# Editing a minibinder against a YqaJ recombinase domain protein

The target was a YqaJ viral recombinase domain-containing protein from Polyphaga, possibly a single domain of the full protein. Its site was a mostly helical surface, with a stretch of aromatic and aliphatic side chains beside a more polar patch centred on an aspartate.

Target sequence: MEVYSTGLWLEECGYIGASPDGFVAEDALIEVKCPYKYKSVSLEDALRNDKTYIIYKNEEGDTTVNTKHVYWDQIQGQLHITNKEKCFLVVWTPAECEIVEIPKYEEWEENMDLLKTFYLEKFIPYITNMKA

Starting minibinder, 72 residues: NNKFHHGNFFQNMFMEPIIEAGLTDDEVKRMLSDLAEEYVNSPEDRQEIYDALDKGDFALALWLFLRALIRQ

Predicted complex (target, then binder):
């Protein structure tokens, strides 16, 4: 698996950007997370006992993606900005490593419009008025 | 680092104008509190944002705010 440096990526309008950890195989991103709270425990046990992280083990023992986790939105945003089809999420601890493929979710794109609109119509004007 | 560290691309994009404007920690806390009060509907989501602000984790507070916007 080859990983390339990415830098900052901008959505076509130029207002929204992304900074993924790397590119893989032309159609994919890679994101690496090193959760501090799991650094001293078995990752397998942590994922079985904690269903709130970005990944967890379901009742069948399968690694499952938690779409309610903030990393889900981070990854989807990066996929839409870079126009890539999937992300390999690597959850790494000193003892273990888990890798999951997360595909681009097309319905997530509407959030780009919402955030762009908020940025331009509310966020920037607030800061401008604060410093005026 | 200061109060802003790793996060998703939304944090980085929204962080740049904060840094460029030279907002102090108190100004950032006031801004994010005001925005959360006005635009975040869930009291529970607002409380998560306030808790992050109280810890001085402004990058987390900003992300929780943005996530609340897209999820409500």

All structures and binding effects here were predicted by a model, and experiments might show something different.

At the start, the binder's first two helices covered target Phe118, Tyr119, Phe123 and Tyr126, while its fourth helix reached target Asp73. Each round edited the best design so far, called the template.

## Round 1: Ala21Tyr

With Ala21Tyr, the predicted complex stayed about as stable as before. In helix 1, the alanine had touched target Lys131, and the tyrosine also reached Ile127 and Thr128. Binder Glu27 gained a salt bridge to that lysine, but the added contacts brought no clear benefit, and the template kept alanine.

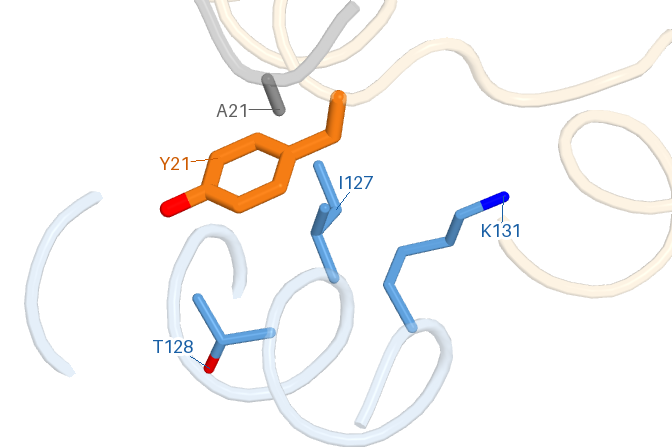
Ala21Tyr, with the old side chain in gray, the new one in orange and target Ile127, Thr128 and Lys131 in blue. Each close-up shows one of several predicted models, with close polar atoms joined by dashes; the text follows the consensus of the predictions, so the two can differ.

## Round 2: Leu23Ile

All told, the Leu23Ile variant was predicted to bind much as the template did. This loop residue retained its contact with target Met130 and added Ile127. Either aliphatic isomer seemed adequate against these nonpolar side chains, and leucine stayed.

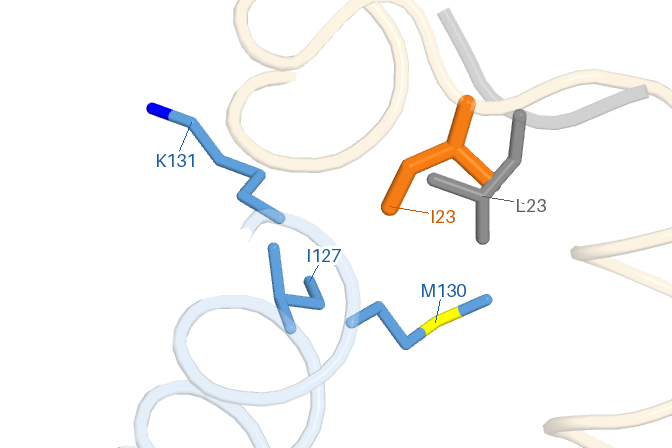
Leu23Ile beside target Ile127, Met130 and Lys131.

## Round 3: Asp34Met and Ile70Ser

The computed outcome of Asp34Met with Ile70Ser was a severely destabilized complex. Binder Asp34, in helix 2, had hydrogen-bonded to target Tyr126, while Ile70, in helix 4, had rested against target Asp73, Trp108, Asn111 and Leu115. The variant could not be placed reliably on the target and was dropped. Losing the hydrogen bond, the nonpolar bulk or both could have been responsible.

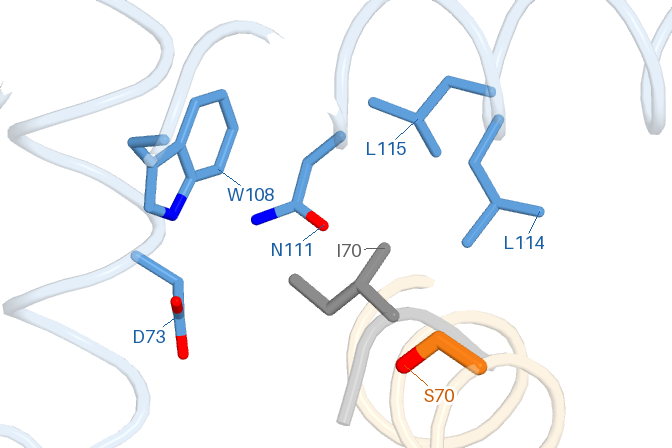
Ile70Ser with target Asp73, Trp108, Asn111, Leu114 and Leu115.

## Round 4: Arg67His

Owing to Arg67His, the modelled complex strengthened. In helix 4, the arginine had formed a salt bridge with target Asp73, hydrogen-bonded to the Lys68 backbone and touched Val70. Histidine lay against both Val70 and Asp73 and hydrogen-bonded to the aspartate, so a compact polar ring may have fitted this patch better. The backbone of binder Gly7 also gained a hydrogen bond to target Gln78. His67 entered the template.

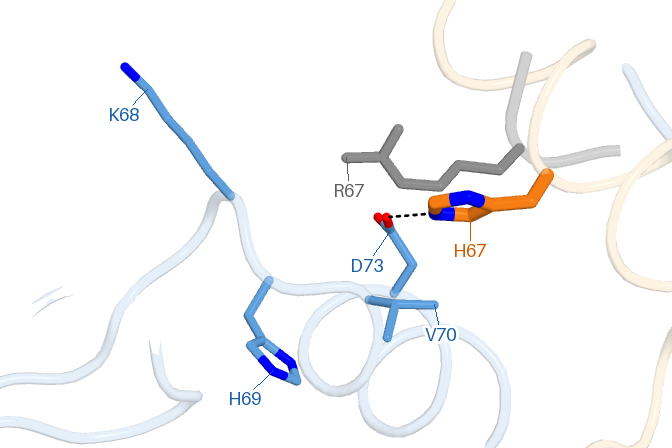
Arg67His among target Lys68, His69, Val70 and Asp73.

## Round 5: Gly7Ala

Overall, the Gly7Ala variant bound no differently in the prediction. The backbone hydrogen bond from this loop position to target Gln78 disappeared, and alanine found no lasting contact. That bond apparently contributed little. Glycine was retained.

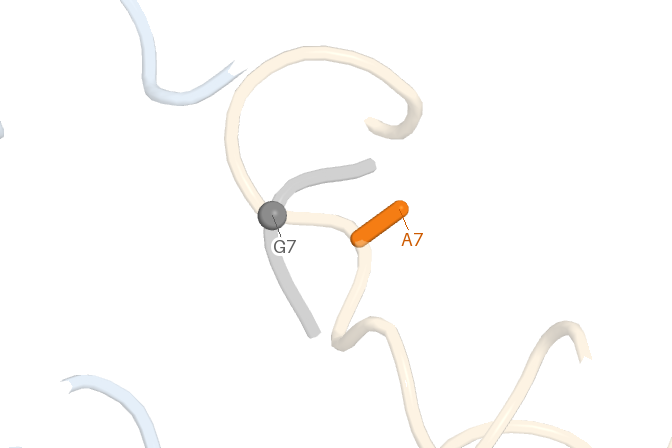
Gly7Ala, with the old binder laid onto the new pose and no target residue near enough to draw.

## Round 6: Leu66Met

The outcome of Leu66Met was an essentially unchanged predicted complex. Both side chains reached from helix 4 to target Leu115, and binder Leu35 picked up a contact with target Tyr126. Methionine seemed to do the same hydrophobic job as leucine and was not adopted.

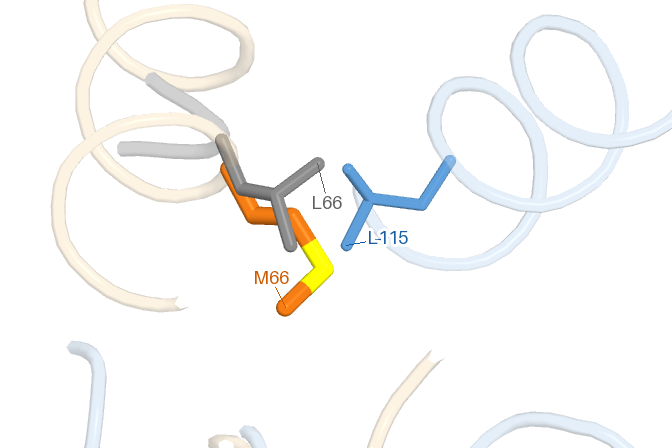
Leu66Met next to target Leu115.

## Round 7: Phe65Ile

After Phe65Ile, the modelled complex held together as before. The phenylalanine in helix 4 had leaned on target Phe118, which isoleucine only grazed. Neighbouring binder Leu66 gained a contact with that ring, perhaps making up the difference. The template kept Phe65.

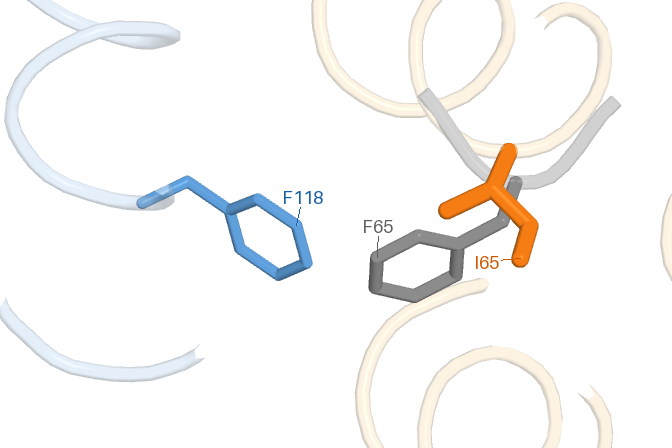
Phe65Ile facing target Phe118.

## Round 8: Phe9Pro and Trp63Thr

All told, the variant with Phe9Pro and Trp63Thr was predicted to bind more strongly. Binder position 9 exchanged target Ile81 for Gln78 and Thr82. In helix 4, Trp63 had rested on target Val70, whereas threonine only brushed Val70 and Gln74.

Binder Asn8 and Phe10 both gained contact with target Gln78, although some contacts elsewhere were lost. Proline often suits the start of a helix, and removing bulky rings may have let the binder settle differently. Neither edit was tested alone, and both were carried forward.

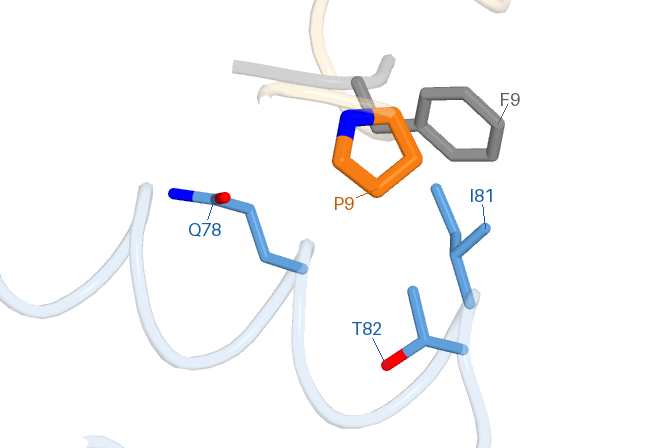
Phe9Pro near target Gln78, Ile81 and Thr82.

## Round 9: Arg30Gln and Ser33Thr

Arg30Gln with Ser33Thr left the computed stability about the same. In helix 2, position 30 only skimmed target Tyr126 with either side chain, and position 33 made no persistent contact. Both seemed peripheral to the interface, and neither edit was kept.

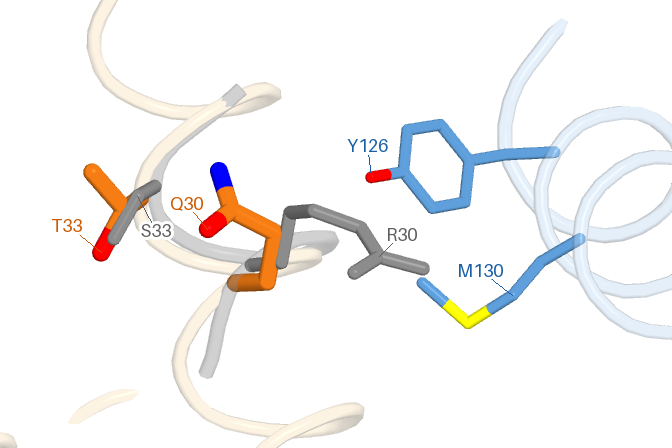
Arg30Gln and Ser33Thr with target Tyr126 and Met130.

## Round 10: Asp34Glu and Ile70Met

With Asp34Glu and Ile70Met, the predicted complex remained about as strong. Glutamate preserved the hydrogen bond to target Tyr126, and methionine kept target Asp73, Asn111 and Leu115 while losing Trp108. Unlike the pair in round 3, these edits conserved a carboxylate and a sizeable nonpolar side chain, which probably explained the tolerance. The template did not change.

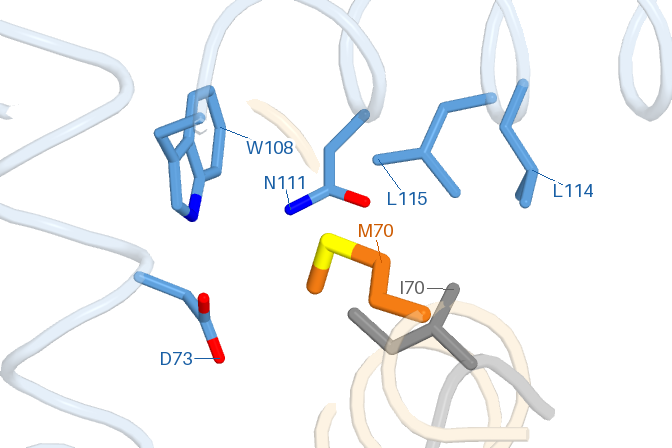
Ile70Met amid target Asp73, Trp108, Asn111, Leu114 and Leu115.

## Round 11: Leu35Ala and Tyr39Trp

Taken together, Leu35Ala and Tyr39Trp gave far weaker predicted binding. In helix 2, Leu35 had contacted target Phe118 and Phe123, and alanine reached neither. Tryptophan kept the tyrosine's partners, target Phe118 and Lys122. A gap over the two phenylalanines was a plausible cause, though the larger ring at position 39 could also have contributed. Both edits were discarded.

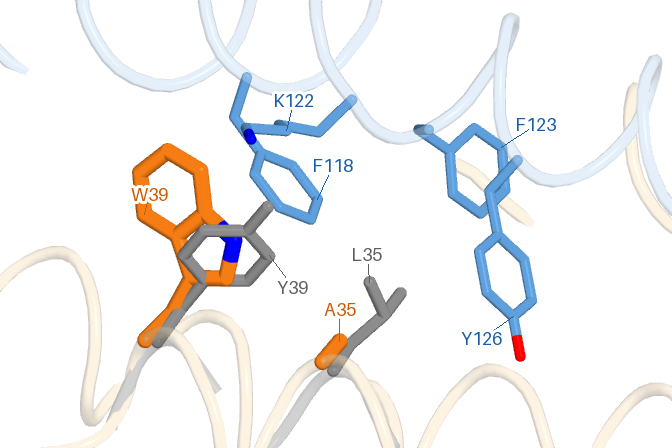
Leu35Ala and Tyr39Trp opposite target Phe118, Lys122, Phe123 and Tyr126.

## Round 12: Met13Pro

The outcome of Met13Pro was little change in predicted stability. The pose nevertheless shifted: methionine in helix 1 had lain against target Lys116 and Tyr119, whereas proline met Gln74 and made a backbone hydrogen bond to Gln78. Binder Phe10 and Phe14 found new partners, possibly offsetting contacts lost by Asn8 and Pro9. The template kept methionine.

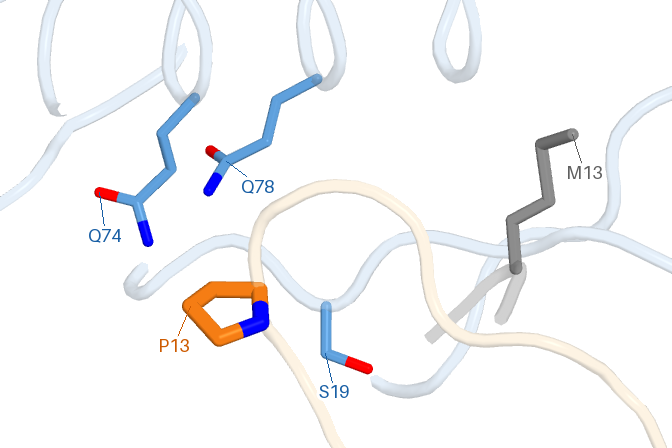
Met13Pro near target Ser19, Gln74 and Gln78, with the old binder laid onto the new pose.

## Round 13: Pro9Phe and Met13Pro

Owing to Pro9Phe and Met13Pro, the modelled complex weakened. Binder Pro9 had touched target Gln78 and Thr82, but the restored phenylalanine found no stable partner. Position 13 left target Lys116 and Tyr119 for Ile16. Since Met13Pro alone had been neutral, the comparison pointed to Pro9Phe, at least alongside Pro13. The pair was set aside.

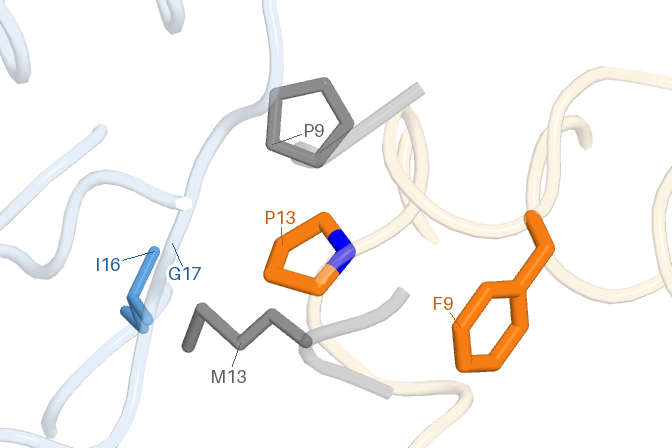
Pro9Phe and Met13Pro by target Ile16 and Gly17, with the old binder superimposed on the new pose.

## Round 14: Leu23Val and Glu27Ile

All told, the variant with Leu23Val and Glu27Ile was predicted to bind more weakly. Both original residues had contacted target Met130. Isoleucine still did so from helix 2, but the shorter valine in the loop lost its hold, and the pose shifted. Reduced reach at position 23 or loss of the negative charge near target Lys131 might have been the cause. Neither edit was retained.

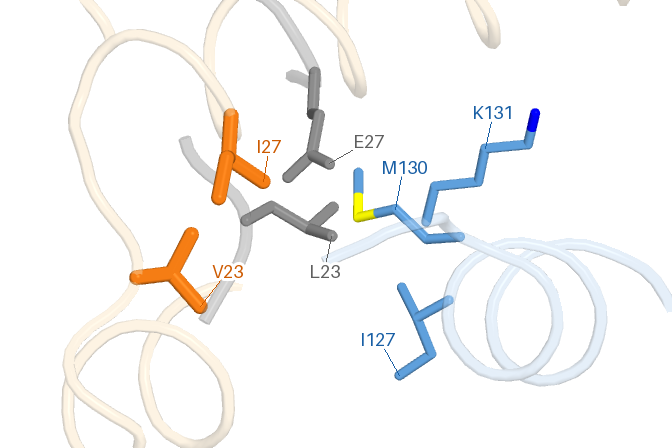
Leu23Val and Glu27Ile around target Ile127, Met130 and Lys131.

## Round 15: Gln11Thr and Pro17Ala

The computed outcome of Gln11Thr with Pro17Ala was a more stable complex. Threonine gave up the glutamine's glancing contact with target Gln74, and alanine kept target Tyr119 but lost Ile124, so the local contacts did not explain the gain.

Removing a proline from within helix 1 may have regularized its backbone. Along that helix, Pro9 now reached target Ala18 and Ile81, and Phe10 reached target Ile16, while some other contacts lapsed. The two edits joined the template with their separate contributions unresolved.

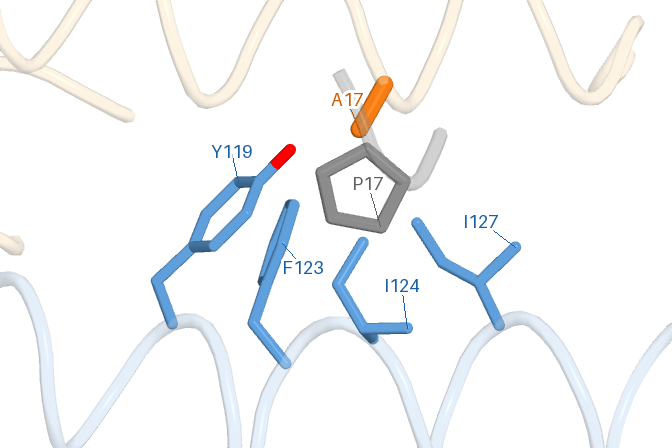
Pro17Ala with target Tyr119, Phe123, Ile124 and Ile127.

## Round 16: Asn8Tyr and Leu69Trp

With Asn8Tyr and Leu69Trp, the predicted complex weakened. In the loop before helix 1, tyrosine kept the asparagine's contact with target Gln74 and added Val70 and Asp73. In helix 4, tryptophan met target Phe118 as leucine had. Binder Pro9, however, lost target Ala18, Gln78 and Ile81 while gaining Gly77, suggesting that added bulk disturbed the seating of helix 1. Both edits were dropped.

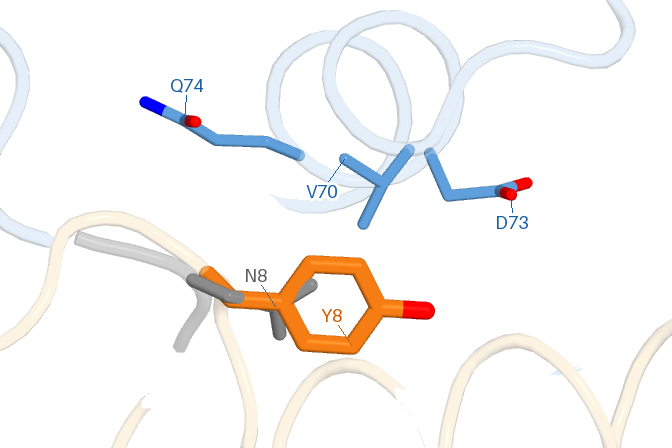
Asn8Tyr beside target Val70, Asp73 and Gln74.

## Round 17: Thr63His

Overall, the Thr63His variant was expected to bind far more weakly. Histidine sat against target Val70, which threonine had scarcely reached. Binder His67 also lost a hydrogen bond to the target Lys68 backbone that was present in the template by then. A ring at position 63 may have crowded this patch, consistent with the gain in the round that removed Trp63. Threonine stayed.

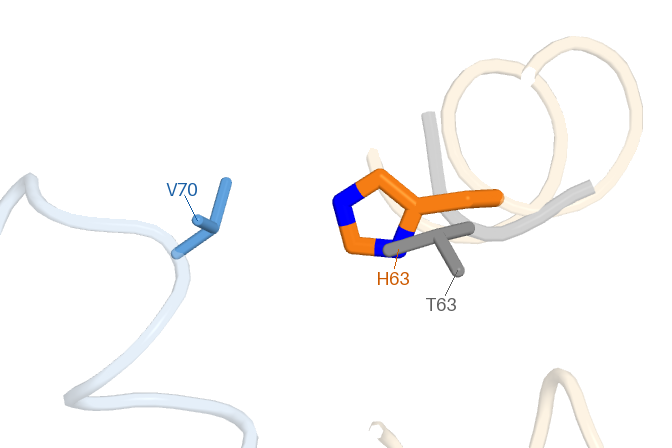
Thr63His next to target Val70.

## Round 18: Arg30Ile and Leu32Met

Arg30Ile with Leu32Met left the modelled stability about where it was. In helix 2, isoleucine made firmer contact with target Met130 than arginine had, while position 32 remained at the fringe of target Phe123. Extra packing at this edge seemed to add little, and the pair was not carried forward.

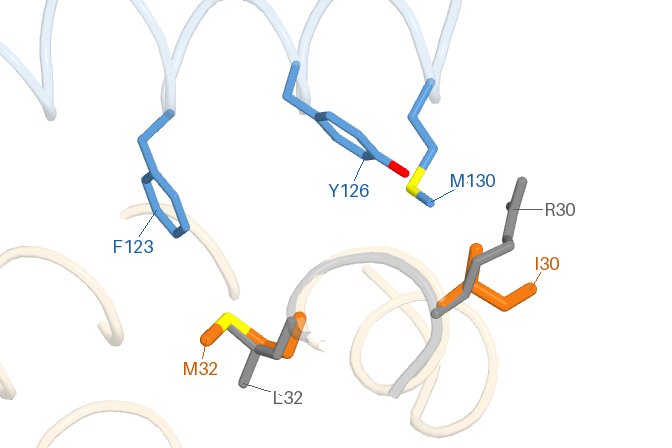
Arg30Ile and Leu32Met near target Phe123, Tyr126 and Met130.

## Round 19: Tyr39Asn

After Tyr39Asn, the predicted complex stayed about as strong as before. Asparagine kept the contact with target Phe118 and lost Lys122, while binder Arg71 gained a contact with target Lys68. An aromatic ring thus appeared dispensable here, although the template retained tyrosine.

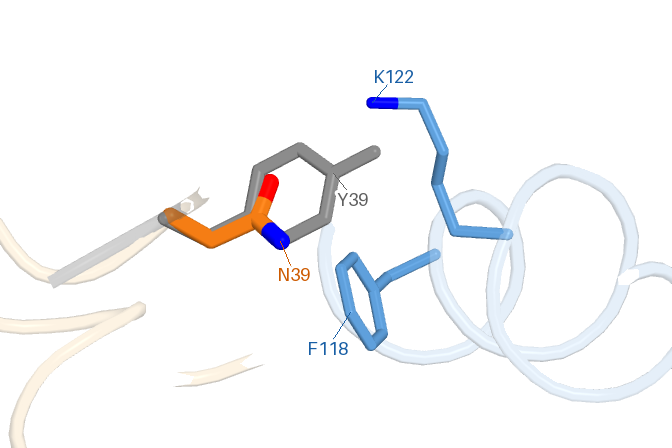
Tyr39Asn facing target Phe118 and Lys122.

## The final design: Phe9Pro, Gln11Thr, Pro17Ala, Trp63Thr and Arg67His

The best design was the template from round 15, combining the edits of rounds 4, 8 and 15. Its predicted binding was far better than that of the starting design, and its interface was modelled with confidence.

Final sequence: NNKFHHGNPFTNMFMEAIIEAGLTDDEVKRMLSDLAEEYVNSPEDRQEIYDALDKGDFALALTLFLHALIRQ

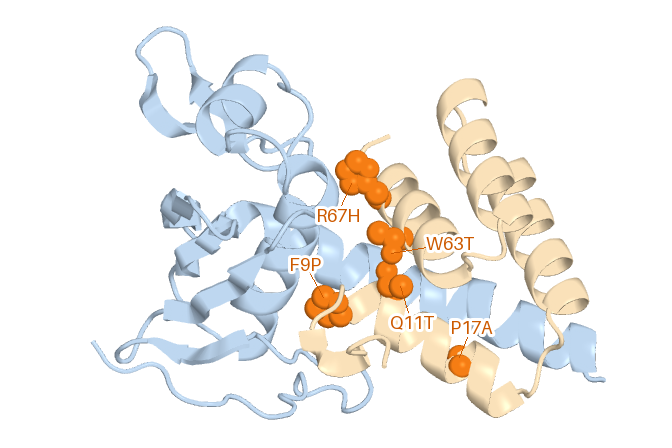
The whole final complex, with the target in pale blue, the binder in pale orange and side chains that differ from the start as orange spheres.

## What this target wants from a binder

The predictions favored broad hydrophobic coverage. Binder Phe10 and Ile70 covered target Trp108 and Leu115, while binder Met13, Phe14, Ile18, Met31, Leu35 and Leu69 spread over target Phe118, Tyr119 and Phe123. Several of these were never edited, so their importance was inferred from contacts alone. Methionine was tolerated at binder positions 66 and 70, and either aspartate or glutamate at position 34 could hydrogen-bond to target Tyr126.

At target Asp73, the predictions favored histidine at binder position 67, alongside the salt bridge from Arg71, with a small threonine at position 63. In helix 1, they favored proline at position 9, threonine at 11 and alanine at 17, although each arrived as part of a pair.

The clearest single edit to avoid was Thr63His. The predictions also disfavored pairs that shortened binder Leu23, Leu35 or Ile70, placed large rings at positions 8 and 69, or restored Phe9 alongside Pro13. Added contact at the rim, through binder positions 21 or 30, brought no clear predicted gain.